# Reshaping a helical minibinder against an HxlR family regulator

The target was a transcriptional regulator of the HxlR family from Halobacteriales, and the starting design was a 65-residue minibinder. None of these binders was made or assayed, so all structures and effects on binding are predictions.

Target sequence: MSSDAQTATSVPEQTMANPPRFFEPGEAFDTIQEITGRKWHLRIVYHLLEAGPMGFSALKRVLDGVSSKMLSESLSALEAQRIVAREIVSDQPVRVEYSLTDRGSALEPAIAALLQWDAEFDRVEDD

Starting binder sequence: SEEKKRRLLEALMRALREIAEAAENIIAADEGGEAEATAGAINFLLDLAIYQINKFLKFLRKEDQ

The predicted pose of the binder on its target:
């Protein structure tokens, strides 16, 4: 399955050790981005909920198609909203990690419910 | 079918209640001086609700054909 191999190789090894926390998002995040115009914010929150703290390069790898400029701007916006926190976790070399604040983590039940509903919708519509 | 409409409406109402509950918790946790951050989190929740409602409305229009 060549398409599955590309998806698997883009994810850090530690995500393979944990079961998924959410129903698969499918096209939901793309559609939400089209409707609302907040291009990458929901996807960033989703990956930080699923995988925990991540560095810039790790986030860029899982957000297929995002430019460094767009990712930086999105993270800055989420930081200003206190949804995401930025932490220097080492200084030789400098390593930065992004994580969810308590406010950001509070979004989890709504995101989980949306993805569960979206999966139910697709299943019922297909039947 | 009317069964599909009823089932999806019930699931939609459950998901919207989760959004409303998350909003109440975020507002209750705001101890003052955090209005912009609180508004940002509410906007996230509204994005979810708008998506779900639009998808359900599109389904209803399709079922009426």
């Amino acid at each position: 399955m060549s398409s599955d191999a590309q998806t698997a190789t883009s994810v850090p090894e530690q995500t393979m050790a944990n079961p998924p926390r959410f129903f698969e998002p499918g096209e939901a995040f793309d559609t939400i981005q089209e409707i609302t115009g907040r291009k990458w914010h929901l996807r960033i929150v989703y990956h930080l909920l699923e995988a925990g703290p991540m560095g810039f390069s790790a986030l860029k790898r899982v957000l297929d198609g995002v430019s460094s400029k767009m990712l930086s701007e999105s993270l800055s916006a989420l930081e200003a909203q206190r949804i995401v926190a930025r932490e220097i976790v080492s200084d030789q070399p400098v390593r930065v990690e992004y994580s969810l604040t308590d406010r950001g983590s509070a979004l989890e039940p709504a995101i989980a419910a949306l993805l569960q509903w979206d999966a139910e919708f697709d299943r019922v519509e297909d039947d | 079918s009317e069964e599909k409409k009823r089932r999806l409406l019930e699931a939609l109402m459950r998901a919207l209640r989760e959004i409303a509950e998350a909003a109440e918790n975020i507002i209750a946790a705001d101890e003052g001086g955090e209005a912009e951050a609180t508004a940002g989190a509410i906007n996230f929740l509204l994005d979810l609700a708008i998506y779900q409602i639009n998808k359900f409305l599109k389904f209803l229009r399709k079922e009426d054909q």

The binder formed two helices joined by a loop, with the second helix supplying most of the interface. Its Phe44, Leu45 and Leu48 lay on a largely hydrophobic surface that included target Leu42, Ile83, Leu107 and Leu114. Further along, binder Tyr51 fitted between target Ile32 and Leu114, while binder Gln52, Lys55 and Phe59 covered the target's Trp117 and Phe121. The first helix approached these same rings through Leu8, Leu12 and Ala15.

Salt bridges ran around the rim, joining binder Glu34 to target Arg82 and Arg103, Asp47 to target Arg38, Lys55 to target Asp118 and Asp122, and Lys62 to target Glu125. Each variant was built on, and compared with, the best design so far, called the baseline.

## 1. L12F, E34D and Q52R

Together, L12F, E34D and Q52R were predicted to weaken binding. Binder Phe12 met target Trp117 as the leucine had, and Arg52 kept the glutamine's packing while adding a salt bridge to target Asp118. In the loop, however, the shorter Asp34 held target Arg82 but lost Arg103, and the binder shifted. The new charge pair evidently did not compensate, though no single change could be blamed.

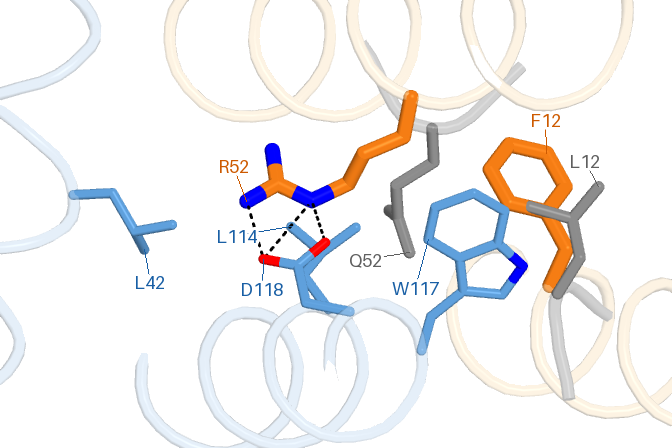
Q52R and L12F near target Leu114, Trp117 and Asp118, with the old binder laid onto the new pose, old side chains gray, new ones orange and target residues blue. Here and below, any dashes link polar atoms that lie close in one sampled model; some don't hold up in repeat predictions, and the text doesn't count them.

## 2. A37Q

A37Q was predicted to be neutral. Near the start of the binder's second helix, the glutamine kept alanine's contacts with target Gln81 and Arg82 and added a hydrogen bond to the backbone of target Ala80. Such a bond may do little more than replace one to water.

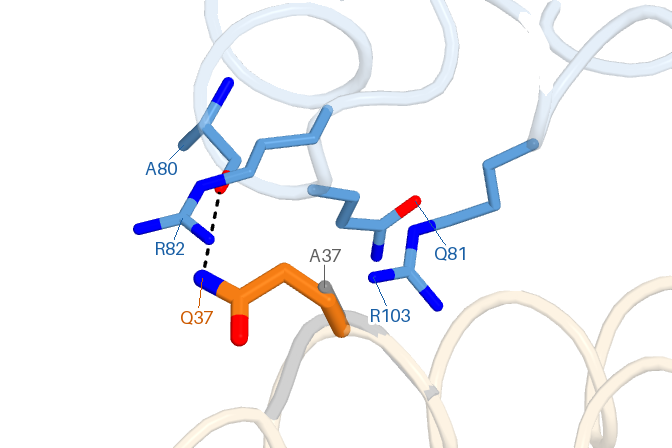
A37Q beside target Ala80, Gln81, Arg82 and Arg103.

## 3. K4N, A15F and A37L

With K4N, A15F and A37L, the modelled interface deteriorated sharply. Binder Asn4 lost the lysine's hydrogen bonds to the backbone of target Val124 and Asp127. Phe15 exchanged target Trp117 for Leu114, and Leu37 exchanged target Gln81 for Arg103. The binder moved, drawing its Leu48 away from target Ala110 and Ile111. Added bulk may have unseated the core, but the changes were not tried separately.

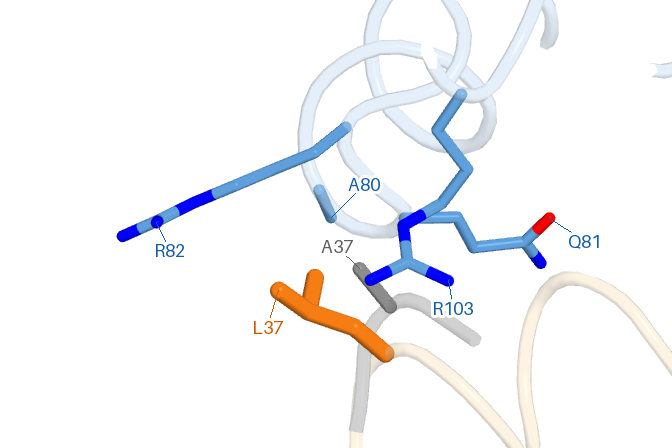
A37L with target Ala80, Gln81, Arg82 and Arg103.

## 4. R7M, F44P and Y51V

The combination of R7M, F44P and Y51V was predicted to be strongly deleterious. No reliable placement of the binder emerged, leaving only the old contacts to reason from. Binder Arg7 had paired with target Glu120, and Phe44 and Tyr51 had each covered a broad patch of the target. Losing both rings, while putting proline into a helix, plausibly undermined the main binding face.

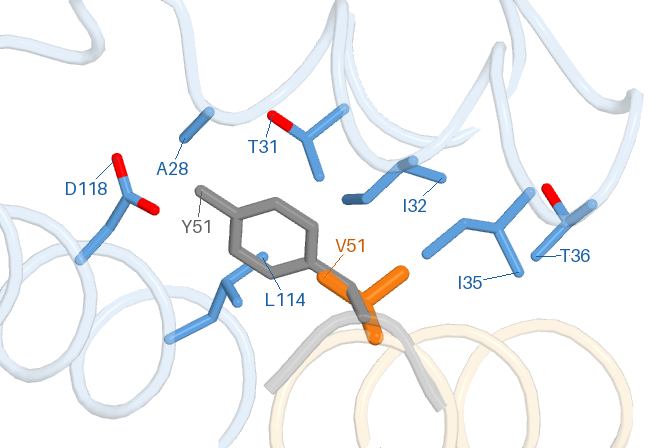
Y51V and target Ala28, Thr31, Ile32, Leu114 and Asp118.

## 5. Y51E

On its own, Y51E was predicted to weaken binding greatly. The binder's tyrosine had rested against target Ala28, Thr31, Ile32 and Leu114 and hydrogen-bonded to Asp118. The variant could not be positioned with confidence, but glutamate would be expected to fill this site poorly and bring a negative charge near the target's aspartate.

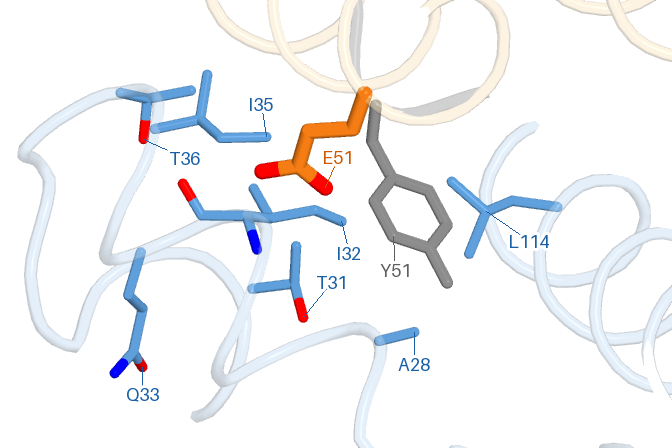
Y51E laid onto the earlier design's pose, among target Ala28, Thr31, Ile32 and Leu114.

## 6. A11L

A11L left predicted binding about where it was. In the binder's first helix, alanine had only grazed target Trp117, whereas leucine lay against both Trp117 and Glu120. Elsewhere, binder Leu48 lost target Ile111, so gains at the edge may have been offset in the core.

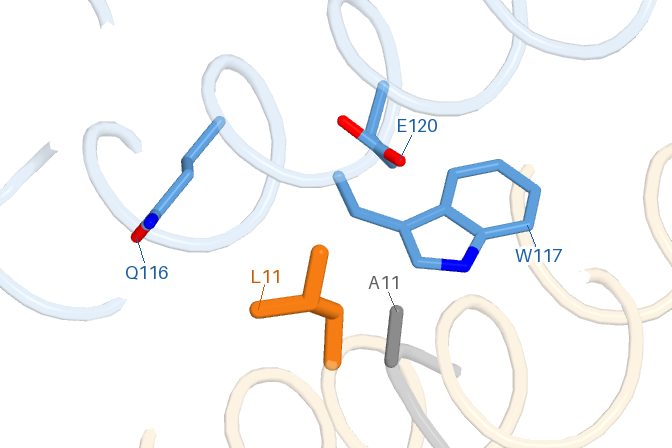
A11L next to target Gln116, Trp117 and Glu120.

## 7. N43E

The modelled interface was no better or worse for N43E. Binder Asn43, in the second helix, had scarcely reached target Arg38, and glutamate formed a salt bridge with it. That arginine already had a partner in binder Asp47, which may explain why another acid added little.

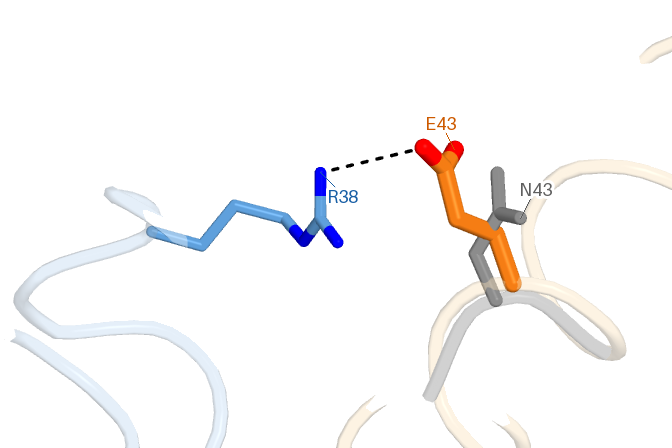
N43E alongside target Arg38.

## 8. A37S

A37S made no appreciable difference to predicted binding. The binder's serine stayed against target Gln81 and Arg82 and hydrogen-bonded to Arg103, while binder Lys4 lost its bond to target Asp127. As with glutamine here, extra polar contacts brought no clear return.

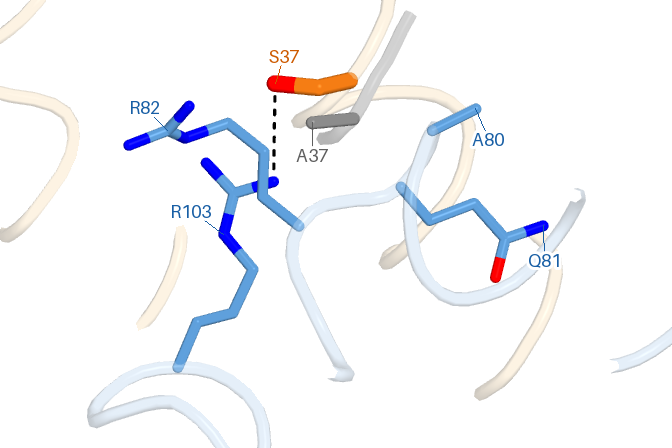
A37S near target Gln81, Arg82 and Arg103.

## 9. E34F

E34F was predicted to be deleterious, so the starting design remained the baseline. The glutamate in the binder's loop had bridged target Arg82 and Arg103, and phenylalanine only brushed them. The likely cost was giving up charge pairing on a basic patch without gaining real packing.

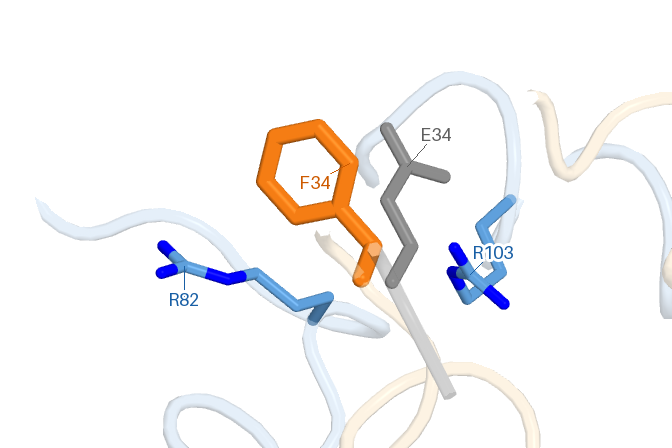
E34F by target Arg82 and Arg103, with the old binder laid onto the new pose.

## 10. A22V

A22V was predicted to strengthen binding, and this variant became the baseline. Alanine in the binder's first helix had hardly reached target Ala106 and Ala110, whereas valine settled against Pro109 and Ala110. A slightly larger nonpolar group probably closed a gap between the helices, outweighing lost contacts such as that of binder Ala15 with target Ala113.

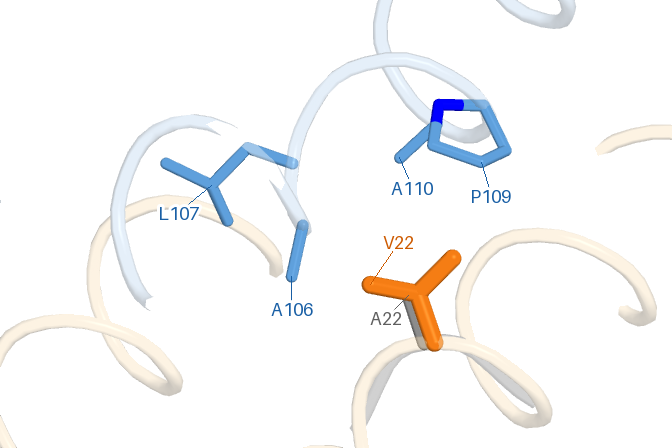
A22V facing target Ala106, Leu107, Pro109 and Ala110.

## 11. A41E

The modelled interface deteriorated with A41E. In the binder's second helix, alanine had touched target Arg103, and glutamate added a salt bridge to it and contact with target Leu107. But the binder shifted, its Leu48 leaving target Leu114 and its Tyr51 leaving target Ala28. Accommodating a long, charged side chain here seemed to cost more than the bridge returned.

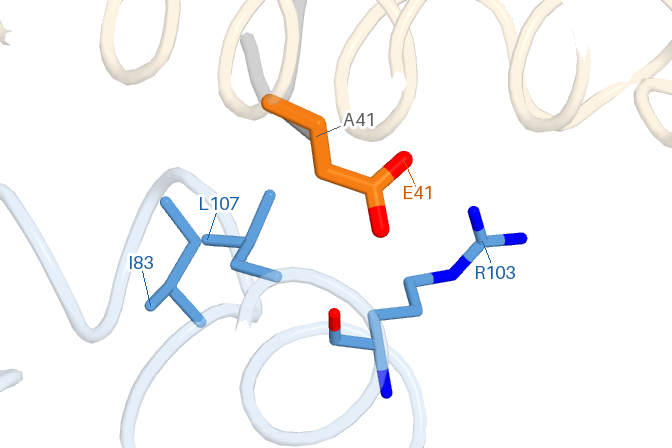
A41E among target Ile83, Arg103 and Leu107.

## 12. F59V

F59V was predicted to weaken binding. Near the end of the binder's second helix, valine still touched target Phe121, but presumably covered it less well than an aromatic ring had. Packing also changed further away, where binder Leu48 lost target Ile111.

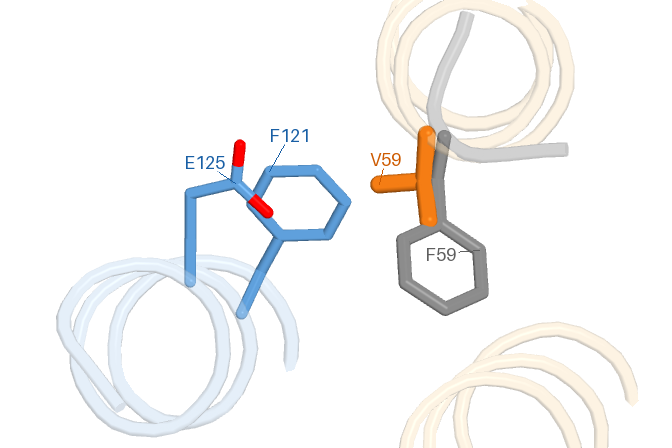
F59V beside target Phe121 and Glu125.

## 13. Q52M

The predicted effect of Q52M was neutral. Midway along the binder's second helix, methionine lay on target Leu114 and Trp117 just as glutamine had. Making the side chain less polar apparently offered little when it reached the same neighbors.

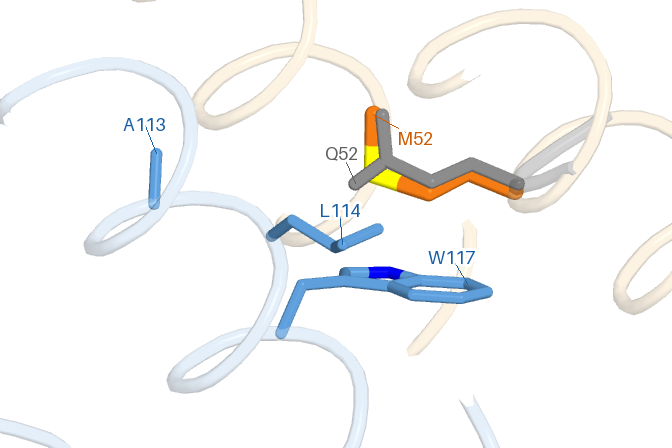
Q52M with target Ala113, Leu114 and Trp117.

## 14. F44L

With F44L the modelled interface improved, and the change joined A22V in the baseline. The binder's leucine kept target His41, Leu42 and Ile83 but gave up the ring's contacts with Val45, Leu107 and Ile111. The contacts alone did not explain the gain, although a smaller side chain may have sat more comfortably in this part of the core.

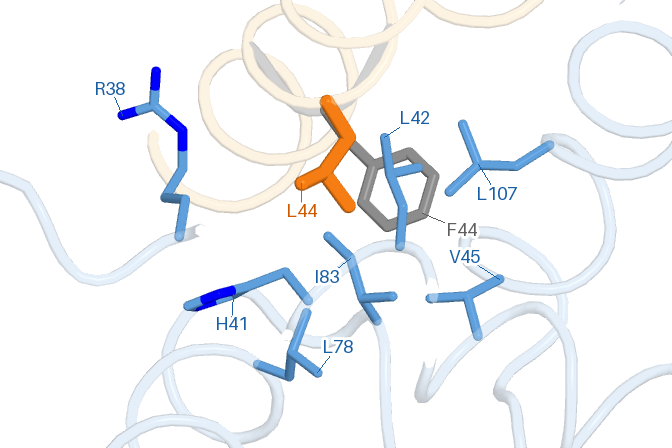
F44L near target His41, Leu42, Val45, Ile83 and Leu107, with the old binder laid onto the new pose.

## 15. R7E

Reversing a charge with R7E left predicted binding essentially unchanged. The arginine in the binder's first helix had formed salt bridges with target Glu120 and Asp127. Glutamate lost these and sat near the like charge of Glu120, though it still touched target Val124. These peripheral pairs may have been worth little, or been offset by the bridge regained between binder Lys55 and target Asp122.

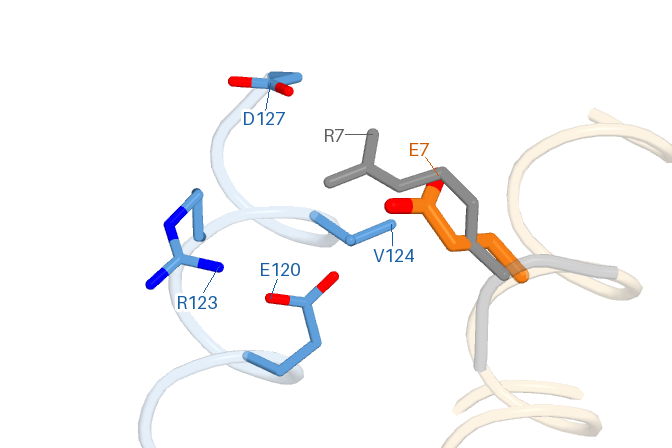
R7E near target Glu120, Arg123, Val124 and Asp127.

## 16. E18T, E34D and G40L

Taken together, E18T, E34D and G40L were predicted to be neutral, and the baseline stood. Binder Thr18 kept target Ala113 and added Pro109. Where binder Gly40 had made only glancing contact, leucine reached target Leu78, Gln81 and Ile83. Binder Asp34, meanwhile, lost the bridge to target Arg103 and had no stable partner. New packing and lost charge pairing may have cancelled.

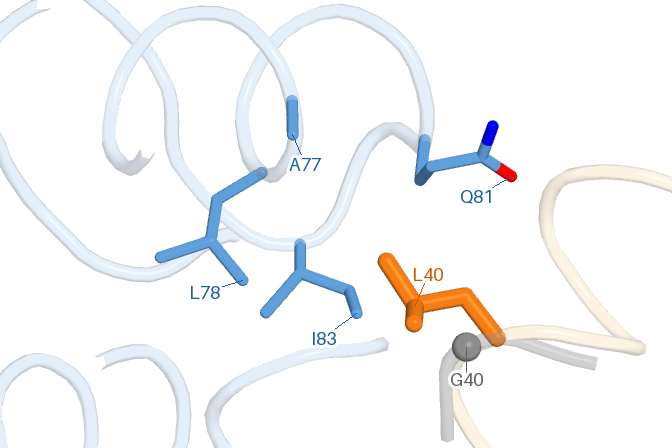
G40L facing target Ala77, Leu78, Gln81 and Ile83.

## 17. L48M, Q52P and D64N

The modelled interface held level with L48M, Q52P and D64N, which were not carried forward. Binder Met48 retained target Leu42, Ala110, Ile111 and Leu114, and Pro52 retained target Leu114 and Trp117. Binder position 64 had no lasting contact either way. Preserved packing could account for the result, though proline usually strains a helix and its apparent tolerance deserved caution.

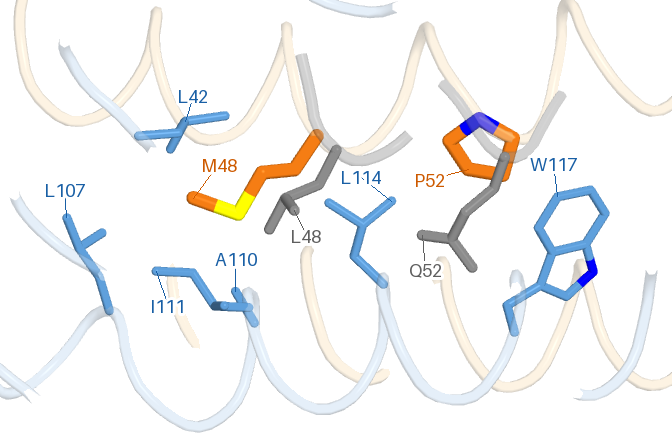
L48M and Q52P with target Leu42, Ala110, Ile111, Leu114 and Trp117.

## 18. A11S, T38V and G40L

A11S, T38V and G40L were jointly predicted to be beneficial, and all were kept. Binder Ser11 hydrogen-bonded to target Trp117, which alanine had merely skimmed, while Val38 gave up threonine's hydrogen bond to target Arg103. In place of glycine, binder Leu40 nestled among target His41, Ala77, Leu78, Gln81 and Ile83, its backbone bonding to Gln81.

The binder shifted, bringing its Ile26 onto target Leu107 and its Asp30 into a salt bridge with target Arg103. Filling the site around Leu40 was an attractive explanation, but G40L had also appeared in a neutral combination, so the credit belonged to the set.

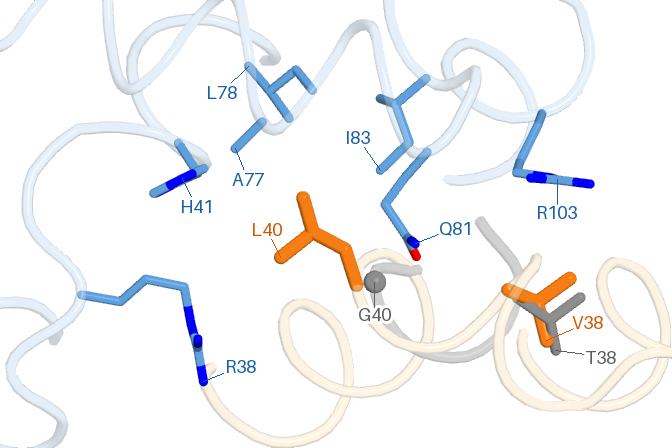
G40L and T38V among target His41, Ala77, Leu78, Gln81, Ile83 and Arg103.

## The final design and what the target wants

The best design was variant 18, carrying A11S, A22V, T38V, G40L and F44L. Its interface was modelled with confidence, and it was predicted to bind far better than the starting design.

Final binder sequence: SEEKKRRLLESLMRALREIAEVAENIIAADEGGEAEAVALAINLLLDLAIYQINKFLKFLRKEDQ

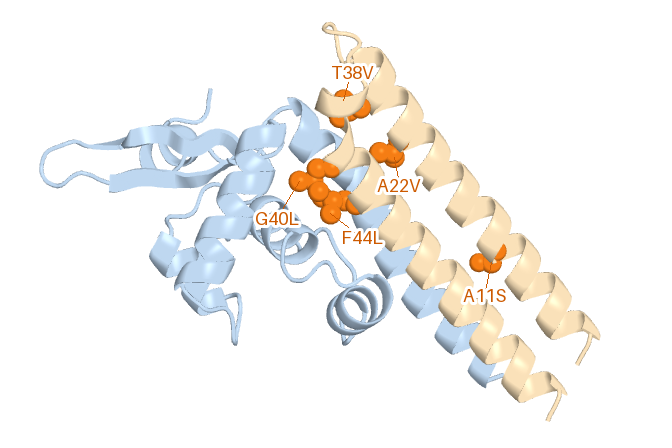
The whole final complex, with the target pale blue, the binder pale orange and side chains that differ from the start as orange spheres.

The predictions favored a continuous hydrophobic face on the binder's second helix. At its center, Tyr51 combined aromatic packing with a hydrogen bond to target Asp118, and Leu48 covered target Leu42, Ala110, Ile111 and Leu114. Size had to suit each site: leucine was preferred to phenylalanine at binder position 44, but phenylalanine to valine at 59, against target Phe121. Position 52 accepted glutamine or methionine equally. The models also favored extending the binder's nonpolar face with Val22 opposite target Ala110, and with Leu40 near target Leu78 and Ile83 when accompanied by Ser11 and Val38.

Around this core, the favored design set complementary charges, with binder Asp30 and Asp47 facing target Arg103 and Arg38, and binder Lys55 and Lys62 facing the acidic run of target Asp118, Asp122 and Glu125. Yet no single change that added a salt bridge or hydrogen bond at its own position improved predicted binding. The predictions argued against glutamate at binder positions 41 or 51, against trading the loop's Glu34 for an aromatic ring, and more broadly against gaining a polar contact at the expense of core packing.